The target is a DUF4440 domain-containing protein from Pseudomonadota.

Target sequence: MNAIIIPSLSLLLSLEEGVWRAFVAGDADADAALLDDDFVGVYASGFSNRDEHVAPLRAGPAAVRYQLDQARLVWAAPGAGLLSYRAQWLRPNAEQEETMYISSLWLRRDGRWRNLFSQDTPVP

Starting binder sequence: RSFSSSGGPMTDEELRAFLRWLAERLDPESARELAEQAQDPEYRRELQREFRFLLQAFREALRREAEQ

In silico complex, binder last:
């Protein structure tokens, strides 16, 4: 049976948590492995490509801890899915957690799931 | 015609461009299936409604692709 896979909420959330674990570990290679070559990130700091997303992790962790909730499967298609969720997290050397709403588009390419697009909406 | 216009609702033309852009990045079987689904105007209208609140990010992704 050929592998046309329509992603579930639990699959996409598991993939997204892989990125957050890479952030906590400072694991640049794990982060890179989860991003598509054509990745685009839209963040409060500006736009990011795959290399720009990965590079800061070579200097250390990007998060001390995180918690994800309110996850929703916004759209599911053959080999693609759009996840939205809320993140509460703490940066290294920060005293206060931040809250953001995040939308992430995942696709299956070359037999692996890769993050193609991510957008953060900071909560004031 | 500028993709960066006013930020209003995603047009059918913009949605078709997004779906083609996505299909080019999928495994062949998934790309074929998505392309078949995308031929259905009712399916596309439903997607236009569902993506309404997330459109700025997709438009920016399409804008960057068009400029490269």
């Amino acid at each position: 049976m050929n592998a046309i896979i329509i992603p579930s909420l639990s699959l996409l959330l598991s993939l997204e948590e892989g990125v957050w674990r890479a952030f906590v570990a400072g694991d640049a290679d794990a982060d890179a492995a989860l991003l598509d070559d054509d990745f685009v990130g839209v963040y409060a700091s500006g736009f990011s490509n795959r290399d720009e997303h990965v590079a800061p992790l070579r200097a250390g962790p990007a998060a001390v801890r995180y918690q994800l909730d309110q996850a929703r499967l916004v759209w599911a298609a053959p080999g693609a899915g759009l996840l939205s969720y809320r993140a509460q997290w703490l940066r290294p050397n920060a005293e206060q957690e931040e809250t953001m709403y995040i939308s992430s588009l995942w696709l299956r390419r070359d037999g692996r799931w890769r993050n193609l697009f991510s957008q953060d909406t900071p909560v004031p | 015609r500028s993709f960066s216009s006013s930020g209003g609702p995603m047009t059918d033309e913009e949605l078709r461009a997004f779906l083609r852009w996505l299909a080019e990045r999928l495994d062949p079987e998934s790309a074929r299936e998505l392309a078949e689904q995308a031929q259905d105007p009712e399916y596309r209208r439903e997607l236009q409604r569902e993506f309404r609140f997330l459109l700025q990010a997709f438009r920016e992704a399409l804008r960057r692709e068009a400029e490269q």

All structures, and all verdicts on whether binding rose, fell or held steady, were computed rather than measured.

Gln56→Leu, in the binder's third helix, was predicted to bind more tightly than the starting design. Glutamine had made no lasting target contact, and leucine only grazed the target's Phe47. The gain may have been indirect: binder Phe18 and Trp21 settled against target Phe117, and binder Phe53 against Leu82, although binder Arg25 left Leu116. This candidate became the reference.

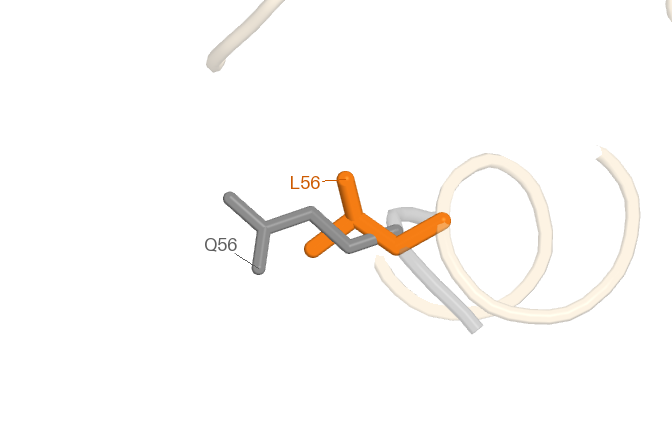
Gln56→Leu, with the old side chain in gray and the new in orange; target residues, blue in these close-ups, are too distant to appear here. Dashes in these pictures mark polar contacts in a single prediction; a bond that most other predictions lack is treated as absent in the text.

Glu29→Ser, in the second helix, left predicted binding essentially unchanged. Serine kept glutamate's contact with target Ile4 and added a hydrogen bond to the backbone of Asn2, while the backbone of binder Phe53 bonded to target Gln119. These additions brought no clear advantage, and Glu29 stayed.

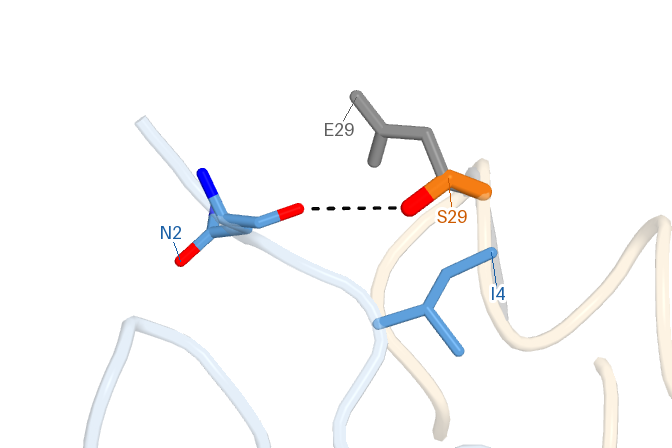
Glu29→Ser beside target Asn2 and Ile4.

The Ser30→Asp/Phe51→Met candidate was predicted to bind better. In the second helix, aspartate retained serine's contact with target Pro78, reached Gly79 and formed a salt bridge with Arg108. In the third, methionine lay against target Trp75 and Leu82 as phenylalanine had, and binder Phe18 also gained Trp75. The new charge pair was a plausible cause, but neither replacement was tested alone. Both entered the reference.

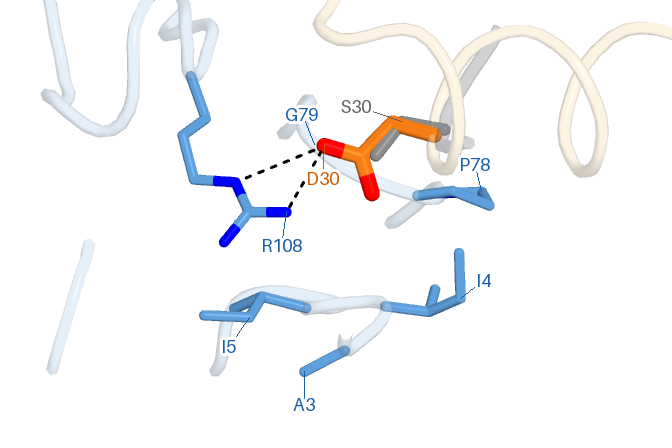
Ser30→Asp with target Ala3, Ile4, Ile5, Pro78, Gly79 and Arg108.

Weaker binding was predicted for Leu47→Ala/Phe53→Glu, both in the third helix. Alanine still touched target Trp75, though with less side chain to offer. Phe53 had rested on target Ser103 and hydrogen-bonded through its backbone to Gln119, which glutamate merely brushed. Binder Phe18 and Tyr43 also lost their hold on Trp75. Either replacement could have been responsible, and neither was kept.

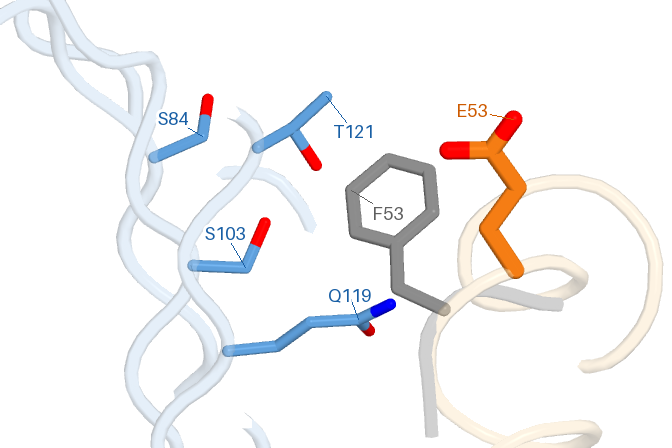
Phe53→Glu among target Ser84, Ser103, Gln119 and Thr121.

Phe53→Leu on its own was predicted to bind worse than the reference. Leucine also lost the Ser103 contact and the backbone bond, barely reaching target Gln119, and binder Leu56 came off target Val42, which it touched in the reference. Hydrophobic character alone apparently did not suffice; the broad ring may have held this stretch of helix in position. Phe53 was retained.

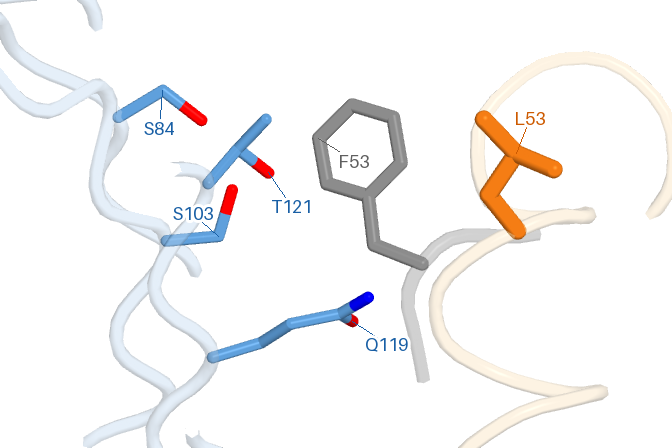
Phe53→Leu with target Ser84, Ser103, Gln119 and Thr121.

Arg64→Ser, near the end of the third helix, was predicted to bind far more weakly. Arginine had hydrogen-bonded to the backbone of target Phe39 and Ser48 while lying against Asn49; serine only contacted Phe47. Binder Trp21, Leu54 and Leu56 also lost target Phe117, Leu105 and Val42, respectively. The long hydrogen-bond donor seemed to anchor the helix, and it stayed.

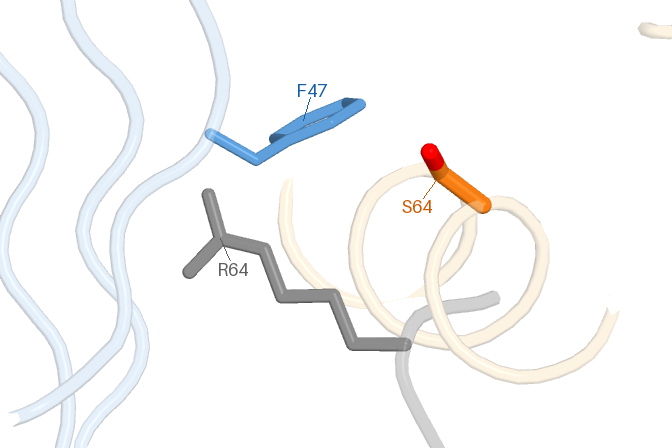
Arg64→Ser near target Phe47.

For Leu22→Met/Phe53→Gln, the prediction was much worse binding. In the first helix, methionine extended leucine's contact with target Trp75 to Leu105 and Leu107, but binder Phe18 and Leu19 lost Trp75. Glutamine gave up Phe53's contacts and only skimmed target Gln119, like the other replacements there. Methionine's share in the decline could not be separated, and the candidate was dropped.

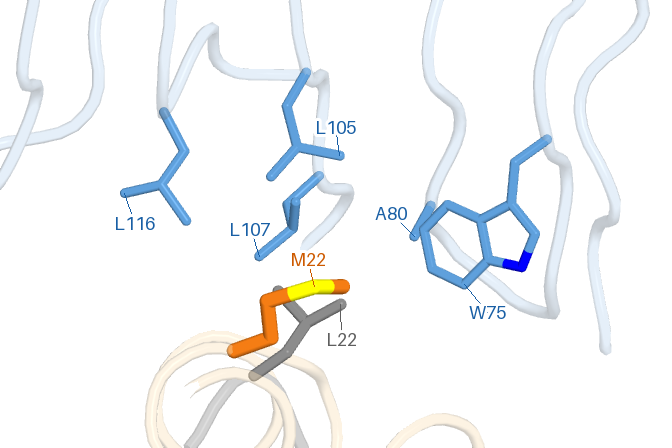
Leu22→Met among target Trp75, Ala80, Leu105, Leu107 and Leu116.

Tyr43→Lys, in the third helix, was predicted to bind much more weakly. Tyrosine's hydrogen bond to target Trp75 disappeared, and lysine found no stable partner. Binder Phe18 and Leu19 lost Trp75 too, suggesting that the tyrosine helped organize the packing around that ring in a way a flexible, charged chain could not. The reference stood.

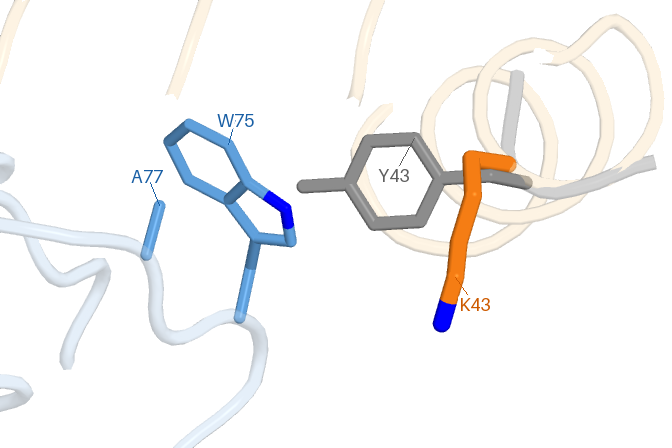
Tyr43→Lys near target Trp75 and Ala77.

With Glu29→Tyr, the binder was predicted to bind far worse. Glutamate had lain against target Asn2 in the reference, whereas the candidate could not be placed reliably on the target. Since serine had been tolerated, a bulky ring may have crowded the target's N-terminus, though no dependable contacts supported that reading. Glu29 remained.

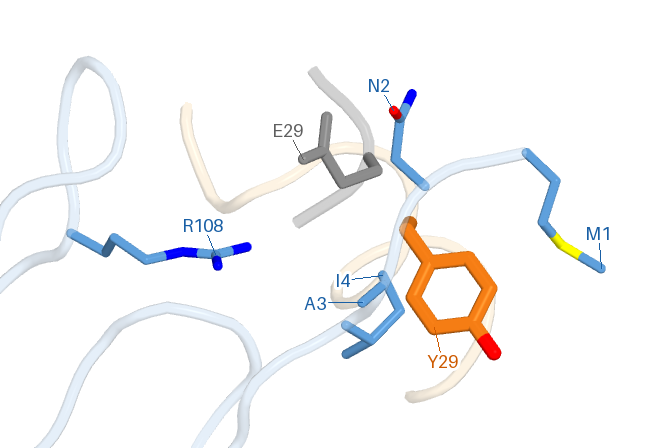
Glu29→Tyr, overlaid on the reference pose, with target Met1, Asn2, Ala3, Ile4 and Arg108.

Arg64→His was predicted to bind more weakly. Histidine held no consistent target contact, forfeiting the backbone bonds to target Phe39 and Ser48, and binder Trp21, Leu54 and Leu56 lost the same partners as with serine. Although histidine can donate hydrogen bonds, it probably lacked the reach. It was not adopted.

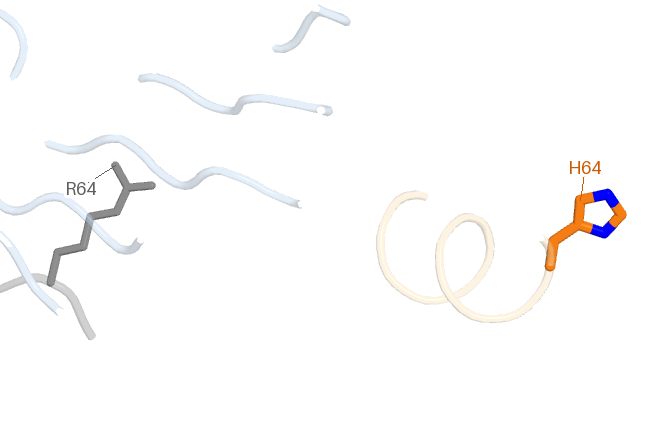
Arg64→His, with no target residue near enough to be drawn.

Much weaker binding was predicted for Glu60→Met, one helical turn before Arg64. Glutamate had packed against target Val40 and Phe47, but methionine scarcely met Phe47, and binder Trp21, Leu54 and Leu56 again lost contacts. A nonpolar chain might have been expected to suit those target residues, and the contacts did not reveal why glutamate fitted better. Glu60 was kept.

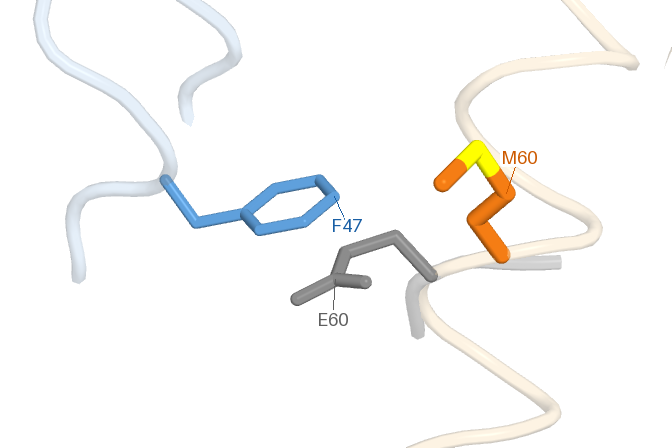
Glu60→Met beside target Phe47.

The Asp30→Ile candidate was predicted to bind far worse, and it yielded no trustworthy pose. Aspartate had touched target Pro78 and Gly79 and paired with Arg108. Isoleucine cannot form that salt bridge, and because the earlier serine had managed without one, its branched, nonpolar bulk probably also suited the site poorly. Asp30 stayed.

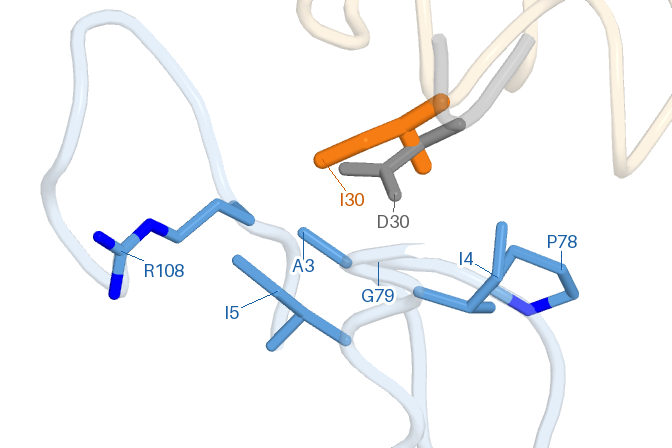
Asp30→Ile with target Ala3, Ile4, Ile5, Pro78, Gly79 and Arg108.

Reversing a charge with Arg64→Glu gave a candidate predicted to bind worse. Glutamate leaned on target Phe47 but could not donate arginine's hydrogen bonds to the target backbone, and the losses at binder Trp21, Leu54 and Leu56 recurred. Serine, histidine and glutamate thus all pointed to a need for both length and donor groups. The reference kept its arginine.

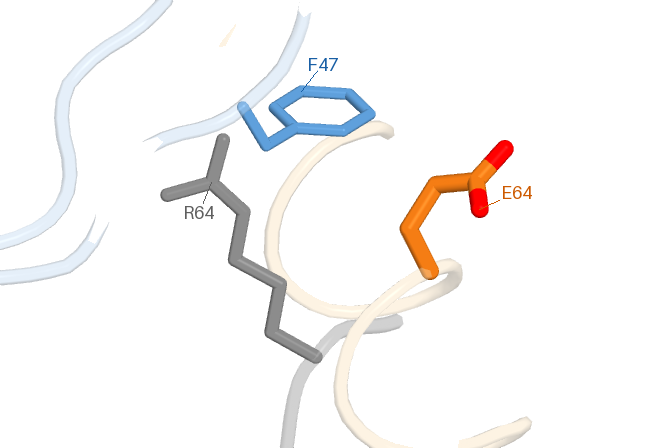
Arg64→Glu near target Phe47.

Leu56→Pro was predicted to bind more tightly. Leucine had packed against target Val42, whereas proline only lightly touched Val42 and Phe47, so the contacts did not explain the improvement. Proline restricts the backbone and usually disturbs a helix; here it may have favored a local shape that suited the target. This candidate became the reference.

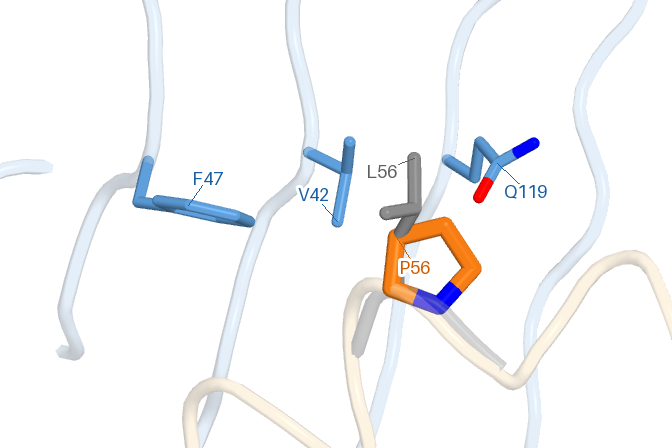
Leu56→Pro with target Val42, Phe47 and Gln119.

Against that reference, Ala61→His in the third helix was predicted to bind more weakly. Alanine had sat on target Phe117, while histidine met Val40 instead. Binder Trp21 also lost Phe117, and binder Leu19 and Glu50 left target Trp75 and Val74. The larger, more polar ring probably did not fit where the methyl group had, and alanine was retained.

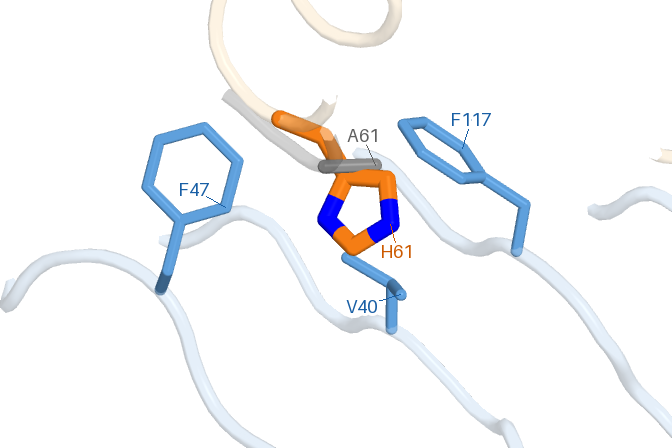
Ala61→His among target Val40, Phe47 and Phe117.

Glu33→Ile/Ala57→Pro was predicted to bind worse. In the second helix, isoleucine preserved glutamate's contacts with target Ile4 and Pro78, though binder Asp30 lost Gly79 and binder Gln37 lost Pro78. In the third, proline traded alanine's packing on target Val40 and Phe117 for Gln119. A proline directly after Pro56 may have distorted the helix, but the two replacements were not separated. Neither was carried forward.

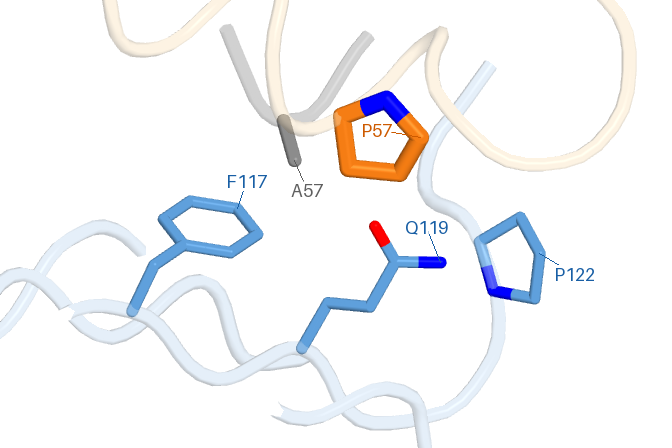
Ala57→Pro with target Phe117, Gln119 and Pro122.

The best design overall was therefore the Leu56→Pro candidate, which differed from the start by Ser30→Asp/Phe51→Met/Gln56→Pro. It was predicted to bind far more tightly than the starting design, with a confidently modelled interface.

Final binder sequence: RSFSSSGGPMTDEELRAFLRWLAERLDPEDARELAEQAQDPEYRRELQREMRFLLPAFREALRREAEQ

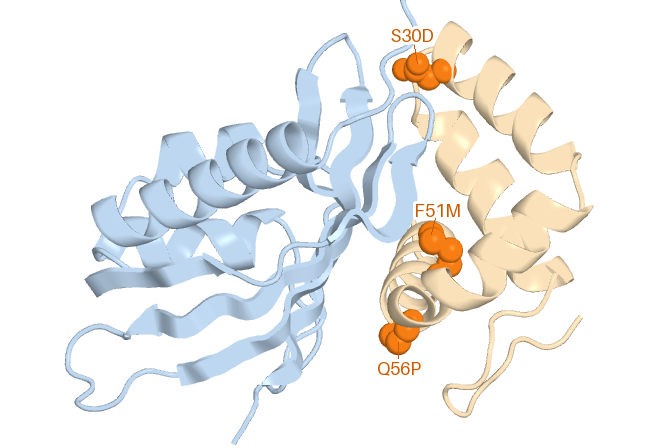
The final complex, with the target in pale blue, the binder in pale orange and the side chains that differ from the start as orange spheres.

The predictions favored a binder that covered the target's hydrophobic strand residues with nonpolar side chains. Binder Phe18, Leu19, Leu22, Leu47 and Met51 surrounded target Trp75, with Tyr43 supplying a hydrogen bond. Binder Trp21, Leu54, Ala57, Phe58 and Ala61 covered target Phe117. Several of these positions were never varied, so their support came from modelled contacts alone.

Around that core, the favored binder residues were a long hydrogen-bond donor, Arg64, for the backbone of target Phe39 and Ser48; a small acid, Asp30, facing Arg108; an aromatic ring at 53; and glutamate at 60. Position 56 did best with proline despite little direct contact. Untested salt bridges also joined binder Arg25 to target Asp38 and binder Glu50 to target Arg72.

The predictions argued against bulky replacements at binder positions 29, 30 and 61, against giving up Tyr43, Phe53, Glu60 or Arg64 and, less certainly, against a second proline at 57. Added contacts alone did not ensure tighter predicted binding, particularly when packing on target Trp75 or Phe117 was lost in exchange.